# Substitutions in an antibody Fv against a PRC-barrel domain protein

The target was a PRC-barrel domain containing protein from unclassified Halobacteriales.

Target sequence: MSQEQTVTLSDMGKAVVVGDDEVVGEIAEVDERDNGANRIYVETDPDASGSVLSRLGWDETGSDHQRLDPERVEAVYENQVRISSMSGTHD

Starting Fv, with the heavy chain (HC) and light chain (LC) each numbered sequentially: VH: EVQLVQSGAEVKKPGATVKISCKVYGYTDNKYYIYWVRQAPGKGLEWMGLIIMVNGNSFYAEKFQGRATMTADTSSDRAYMELSSLRFEDTAVYYCATNAGPSSRYGLDYWGRGTLVTVSS VL: QSVLTQPPSVSGAPGQRVTISCTGSSSNSGGLSRVHWYQQLPGTAPKLLIYDNNKRPSGVPDRFSGSKSGTSASLAITGLQAEDEADYYCQSSGFLGTNQPFGTGTKLTVL

The predicted pose of the binder on its target:
């Protein structure tokens, strides 16, 4: 079980899941940075729950390409990245 | 514009291995995906798998797991598909194809012309 | 495993509307699925007609349209023309750790 919370180019194509197994998108782009957190982008799933997308801030019109806040990353697995959809706090 | 150029036709015996190349033109980075799709004579399209060029991660249809190997050479913008333990039913046209974007959300809008592999004794 | 079922054939007269269905089992397809549609003329590679359920790539006429509801998708062709006579395939494109199957294919005949 990985507790590694850094998404890298090696994770491109992995499903992004919330909770038990709710798929919300896939890792579509990673801009790796030497001196800071990577910029991670998710292509959102048009069939994902509207309430989950809203809590993530991913219900904005005109973009299926959404920035994933690295602090939301709970775990990076071989085939998927699990993230938190908790609104308002990440404490 | 994106263009895919495949290696030429092959004739193989049962039990042999074939390796097909796909040279990619027109992308400015390695963040694209190459899908491999085959079509037996008179039959439909069959997805075999894909590879993400930038990281070399590959994903296979269950049917081809253990027989197909998909690799990438990003320095030459080539993808390869190797199929081992060939059988008569592997006779098909093998296509490489690519996504227009960085995820599976895009369809396969660029296709190679296909490589005919004939398996015969 | 997962199969996307299409009717083996459909037909229509010039000017008419036809639809081609694509029906799958969602239980074994993995995560969420995007449906793409392809046209294949005899002796050629497939050509993308519709991607991401209902989007048209540049150069595809608006008489081609797609829709998806649940485990079913549909390609509609209006104003049917002789050059539309071809084979048509749907594809389910889920996340990369899952199968990306094509449908069984539909031969469209223009009467």
């Amino acid at each position: 079980m990985s507790q590694e919370q850094t998404v890298t180019l090696s994770d491109m194509g992995k499903a992004v899941v919330v909770g038990d197994d709710e798929v919300v998108g896939e890792i579509a782009e990673v801009d790796e940075r030497d001196n800071g957190a990577n910029r991670i982008y998710v292509e959102t799933d048009p069939d994902a729950s509207g309430s989950v997308l809203s809590r993530l801030g991913w219900d904005e019109t005109g973009s299926d390409h959404q920035r994933l806040d690295p602090e939301r990353v709970e775990a990076v697995y071989e085939n998927q990245v699990r993230i938190s959809s908790m609104s308002g706090t990440h404490d | 514009e994106v263009q895919l150029v495949q290696s030429g036709a092959e004739v193989k015996k049962p039990g042999a291995t074939v390796k097909i190349s796909c040279k990619v033109y027109g992308y400015t980075d390695n963040k694209y995906y190459i899908y491999w799709v085959r079509q037996a004579p008179g039959k439909g399209l069959e997805w075999m798998g894909l590879i993400i060029m930038v990281n070399g991660n590959s994903f296979y249809a269950e049917k081809f797991q253990g027989r197909a190997t998909m690799t990438a050479d990003t320095s030459s913008d080539r993808a390869y598909m190797e199929l081992s333990s060939l059988r008569f039913e592997d006779t098909a046209v093998y296509y490489c194809a690519t996504n227009a974007g960085p995820s599976s959300r895009y369809g396969l809008d660029y296709w190679g012309r296909g490589t005919l592999v004939t398996v015969s004794s | 495993q997962s199969v996307l079922t299409q009717p083996p054939s459909v037909s229509g007269a010039p000017g008419q509307r036809v639809t081609i269905s694509c029906t799958g089992s969602s239980s074994n397809s993995g995560g969420l699925s995007r449906v793409h549609w392809y046209q294949q003329l005899p002796g050629t590679a497939p050509k993308l007609l519709i991607y991401d359920n209902n989007k048209r790539p540049s150069g595809v006429p608006d008489r081609f349209s797609g829709s998806k509801s649940g485990t079913s998708a549909s390609l509609a062709i209006t104003g049917l023309q002789a050059e539309d006579e071809a084979d048509y395939y749907c594809q389910s494109s889920g996340f990369l750790g899952t199968n990306q199957p094509f449908g069984t294919g539909t031969k469209l005949t223009v009467l």

Every structure and every effect on binding described here came from computation, and none was measured in an experiment.

## 1. LC Q100H

LC Q100H, in CDR-L3, was predicted to bind about as well as the starting design. Neither glutamine nor histidine kept a contact with the target. Elsewhere, the LC L96 backbone gained a hydrogen bond to target E26, and framework residue LC K68 lost its salt bridge to target D47. The starting design remained the template, the best design so far and the basis for the next mutant.

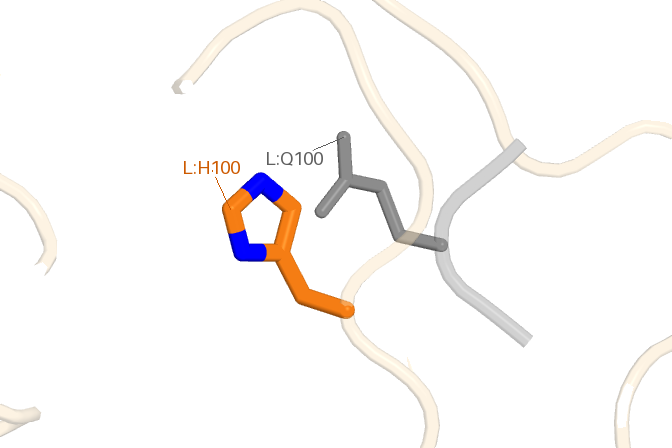
LC Q100H is shown with the old side chain gray and the new one orange; target residues, blue in close-ups, are too distant to appear. Here and below, any dashes link polar atoms that lie close in one sampled model; some don't hold up in repeat predictions, and the text doesn't count them.

## 2. LC G94K

The CDR-L3 mutant LC G94K was predicted to bind better and became the template. Glycine had made no lasting contact, whereas lysine lay against target D45 and P46 and formed salt bridges with D45 and D47. A long, positively charged side chain plausibly suited this acidic loop.

The binding pose also shifted. HC N55 and HC N57 gained hydrogen bonds to the backbone of target M12, HC S103 gained one to target E43, and LC K68 lost its bridge to target D47. Some of the benefit may therefore have come from repositioning the Fv.

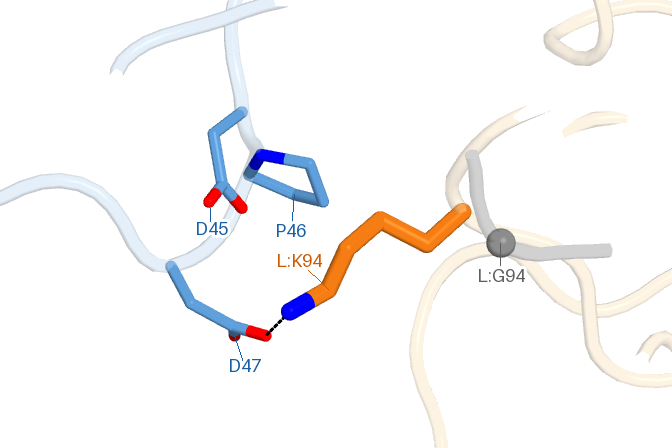
LC G94K is shown beside target D45, P46 and D47, with the old binder laid onto the new pose.

## 3. LC K94D

With the charge reversed by LC K94D, the Fv was predicted to bind far worse. Lysine had engaged target D45, P46 and D47, but the mutant could not be placed reliably, so its contacts were unknown. Repulsion between the new carboxylate and the acidic loop was a likely cause. The template kept its lysine.

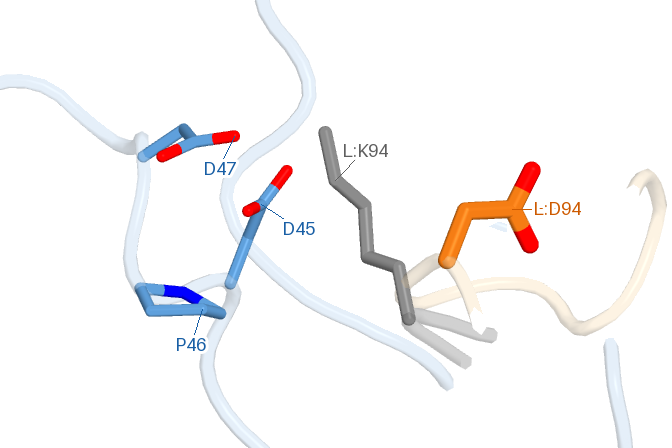
LC K94D is shown with target D45, P46 and D47.

## 4. LC F95L

At the next CDR-L3 position, LC F95L was predicted to bind better and was carried forward. Phenylalanine had rested against target V23, G25, E26 and D45, and leucine kept all but the V23 contact. The contacts alone did not explain the gain, although a smaller aliphatic side chain may have fitted this surface more comfortably than a rigid ring.

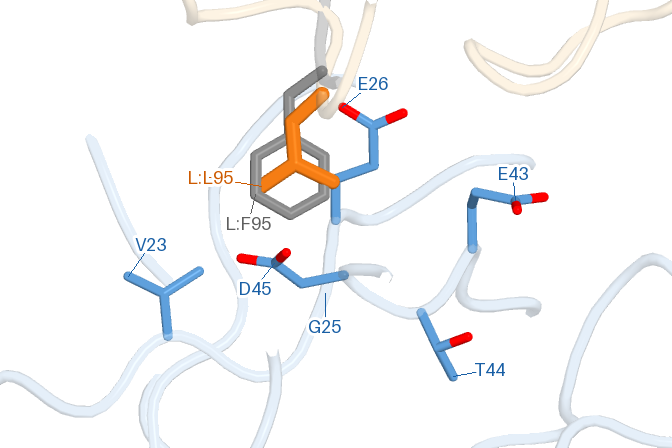
LC F95L is shown among target V23, G25, E26, E43, T44 and D45.

## 5. LC L96Y

LC L96Y, also in CDR-L3, was predicted to bind worse than the template and was dropped. Leucine had touched target E26 and hydrogen-bonded to it through its own backbone. Tyrosine kept that bond, reached target K14 and A15, and hydrogen-bonded to the backbone of target N79.

Elsewhere, HC Y33 gained a hydrogen bond to target E26, and LC R34 a salt bridge to target D64. However, HC K31 lost its bridge to target E29, and LC K94 lost both its bridge to target D45 and its packing against P46. Accommodating the bulky ring may have cost more than its new contacts returned.

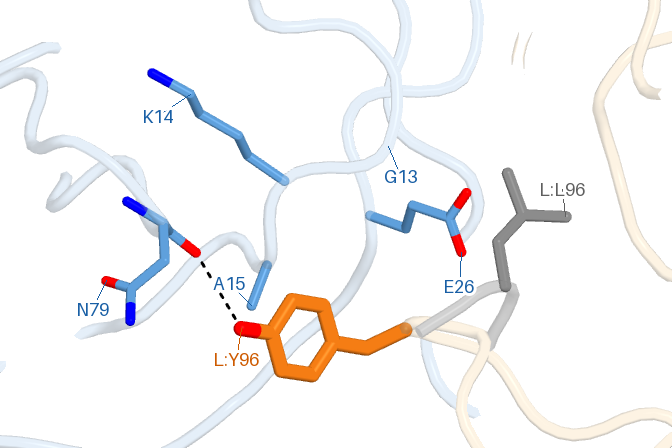
LC L96Y is shown with target G13, K14, A15, E26 and N79.

## 6. HC I52W

Predicted binding was essentially unchanged by HC I52W in CDR-H2. Isoleucine had contacted target M12, and tryptophan extended this to G13. HC K31 and HC V54 also settled against target M12, and the HC P102 backbone gained a hydrogen bond to target H65, while LC L96 lost its packing against target E26. The site apparently had room for a larger hydrophobic group without rewarding it, and isoleucine stayed.

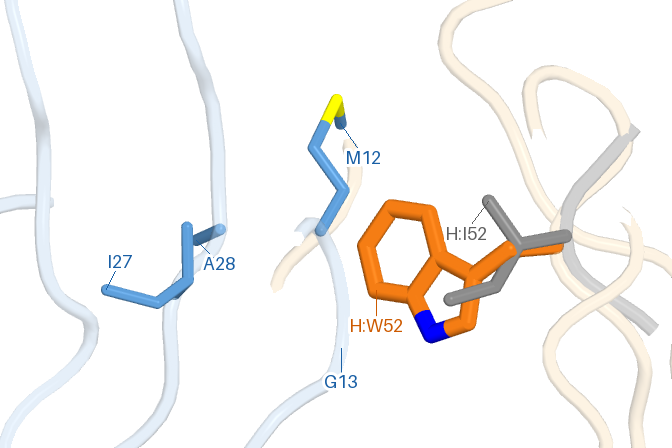
HC I52W is shown near target M12, G13, I27 and A28.

## 7. HC S104I

The CDR-H3 mutant HC S104I was predicted to bind neither better nor worse. Serine had hydrogen-bonded to target E26, whereas isoleucine, lacking a hydroxyl, made no persistent contact. That bond probably contributed little, as often happens when water can replace a polar partner. The template was unchanged.

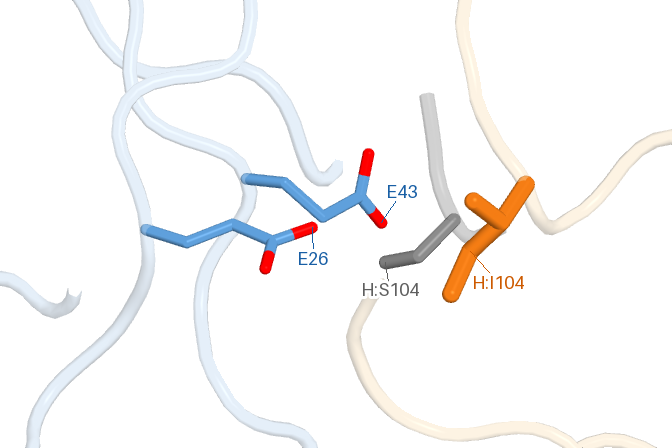
HC S104I is shown beside target E26 and E43.

## 8. LC L96A

Trimmed by LC L96A, the Fv was predicted to bind better, and this mutant became the template. Alanine gave up leucine's packing against target E26 but kept the backbone hydrogen bond to it. HC K31 gained contact with target M12 and HC Y33 a hydrogen bond to target E26, while LC K94 lost its bridge to target D45.

The same HC Y33 gain and LC K94 loss had accompanied tyrosine, so neither explained the opposite outcomes. Size offered a more consistent reading: alanine was favored over leucine, and leucine over tyrosine. The backbone seemed to do the useful work here, with side-chain bulk getting in the way.

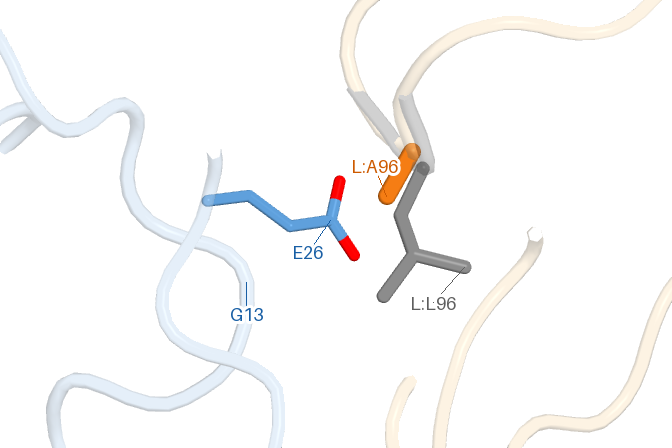
LC L96A is shown with target G13 and E26.

## 9. LC R34K

LC R34K, in CDR-L1, left predicted binding about where it was. Arginine had lain against target E43 and P46, forming a salt bridge with E43 and a hydrogen bond to the T44 backbone. Lysine instead bridged target E43 and D64. LC K94 also regained its bridge to target D45, and HC S103 lost its hydrogen bond to target H65. Either positive side chain seemed to suit this acidic patch, and the template retained arginine.

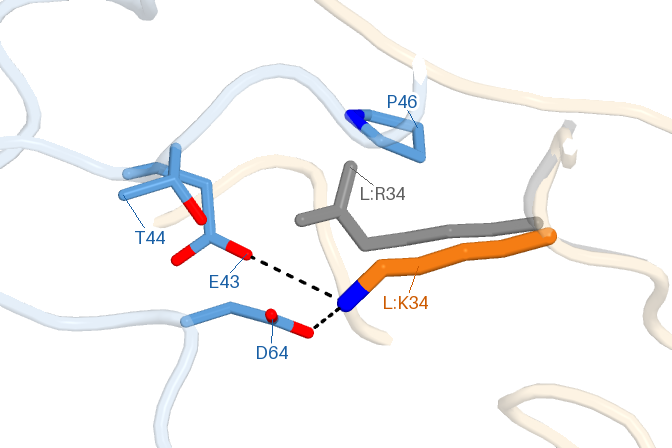
LC R34K is shown among target E43, T44, P46 and D64.

## 10. HC N99S

The CDR-H3 substitution HC N99S made no appreciable difference to predicted binding and was not kept. Neither residue held a contact with the target. In the same loop, HC Y106 gained packing against target D64, while HC S103 lost its packing against target E43 and its hydrogen bonds to E43 and H65. These changes either balanced out or mattered little.

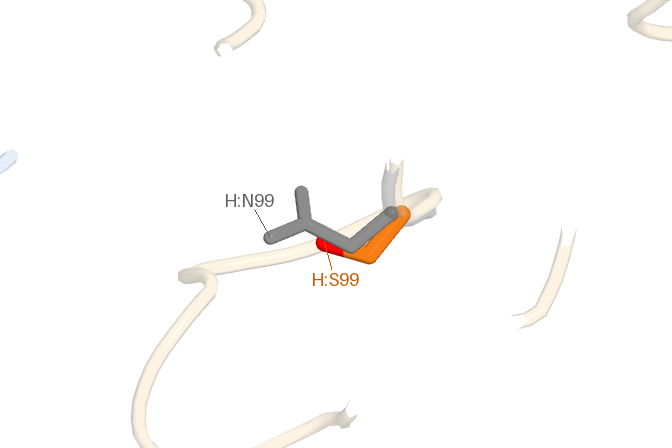
HC N99S is shown with no target residue near enough to draw.

## 11. LC K94Y

LC K94Y was predicted to bind far worse, so lysine stayed. The packing against target D45 and P46 and the salt bridge to D47 disappeared, and tyrosine found no stable contact in their place. Hydrogen bonds from LC S33 to target D47 and from HC S103 to target E43 and H65 were also lost. Taken with glycine and aspartate, this result suggested that the position needed lysine's positive charge and flexible reach, which bulk alone could not replace.

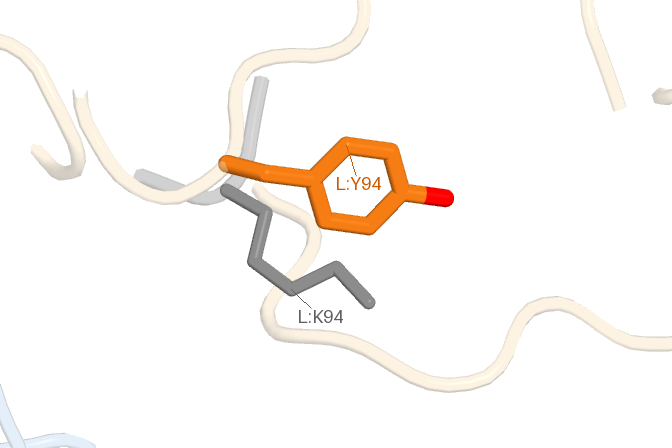
LC K94Y is shown with the old binder laid onto the new pose and no target residue close enough to draw.

## 12. LC L95N

The polar mutant LC L95N was predicted to bind worse and was discarded. Leucine had covered target G25, E26 and D45, but asparagine touched only E26. HC S103 lost its hydrogen bonds to target E43 and H65, and LC R34 its packing against target E43, although HC K31 gained a salt bridge to target D31. Since asparagine is only somewhat smaller than leucine, the loss probably reflected a need for nonpolar surface here.

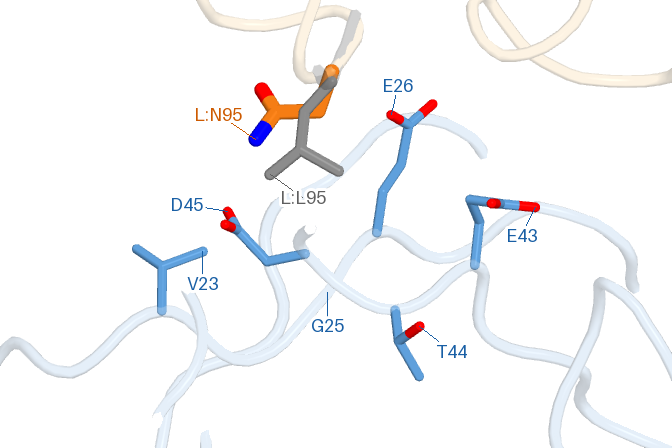
LC L95N is shown among target V23, G25, E26, E43, T44 and D45.

## 13. LC Q100H

Made on the current template, LC Q100H was again predicted to bind about the same. As before, neither side chain engaged the target steadily. HC K31 gained a salt bridge to target D31, and HC S103 lost its hydrogen bond to target H65. The remodelled CDR-L3 had apparently given this position no new role, and glutamine remained.

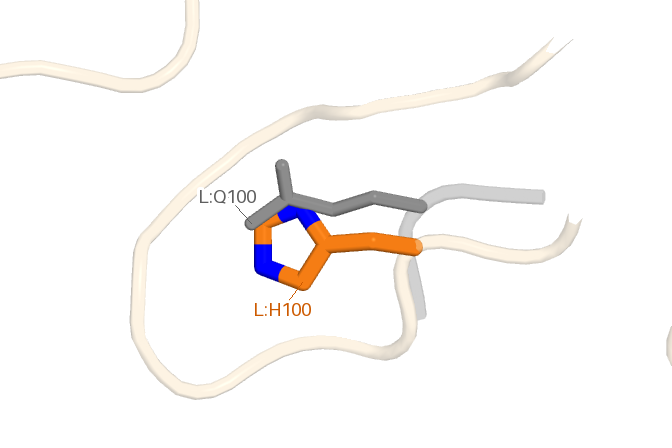
LC Q100H is shown with no target residue within drawing distance.

## 14. HC S58T

Adding a methyl group in CDR-H2 through HC S58T had no clear effect on predicted binding. Neither serine nor threonine maintained contact with the target. The hydrogen bonds from HC Y33 to target E26 and from HC S103 to target H65 dropped out, as did LC R34's packing against target E43, suggesting that these contacts were dispensable. The template kept serine.

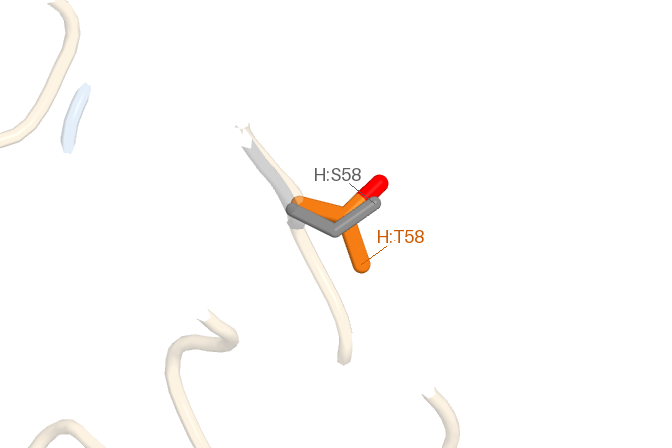
HC S58T is shown without target residues, as none lies close enough.

## 15. HC D109G

HC D109G, in CDR-H3, was predicted to bind much like the template and was not adopted. Neither residue made a sustained target contact. HC Y106 gained packing against target D64, while HC S103 lost its bond to target H65 and LC R34 its packing against target E43. Removing a negative charge away from the contact surface seemed to offer little, even against an acidic target.

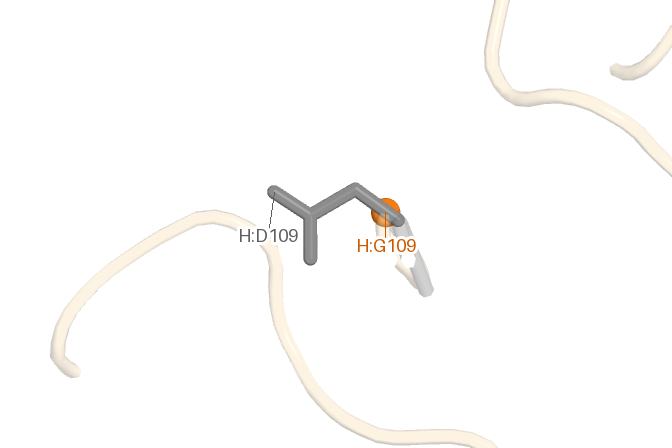
HC D109G is shown with no target residue close enough to appear.

## The resulting design and what the target favored

The best design carried LC G94K + LC F95L + LC L96A. It was predicted to bind far better than the starting Fv, with moderate confidence in the modelled interface.

Final sequence: VH: EVQLVQSGAEVKKPGATVKISCKVYGYTDNKYYIYWVRQAPGKGLEWMGLIIMVNGNSFYAEKFQGRATMTADTSSDRAYMELSSLRFEDTAVYYCATNAGPSSRYGLDYWGRGTLVTVSS VL: QSVLTQPPSVSGAPGQRVTISCTGSSSNSGGLSRVHWYQQLPGTAPKLLIYDNNKRPSGVPDRFSGSKSGTSASLAITGLQAEDEADYYCQSSKLAGTNQPFGTGTKLTVL

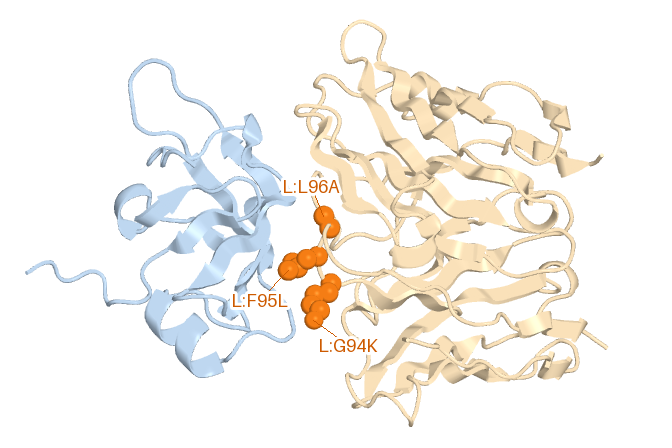
The whole final complex is shown with the target pale blue, the binder pale orange and the side chains that differ from the start as orange spheres.

The predictions favored positive charge placed directly against the target's acidic residues, above all lysine at LC 94 beside the D45–D47 loop. Arginine and lysine served equally at LC 34, near target E43. LC 95 did best with a medium-sized nonpolar side chain against target G25, E26 and D45, and LC 96 with a small residue whose backbone bonded to target E26.

The heavy chain supplied much of the remaining modelled interface. HC K31 bridged to target E29, HC N55 and HC N57 bonded to the target backbone around S10 and M12, and hydrophobic HC I52, HC V54 and HC F59 met target M12, L9 and G13. HC P102, HC S103 and HC R105 covered target E43, D64 and H65. Of these binder positions only HC 52 was varied, so the others' preferences remained untested.

The predictions disfavored aspartate or tyrosine at LC 94, polar asparagine at LC 95 and a bulky ring at LC 96, and they did not reliably reward a side chain simply for touching more of the target.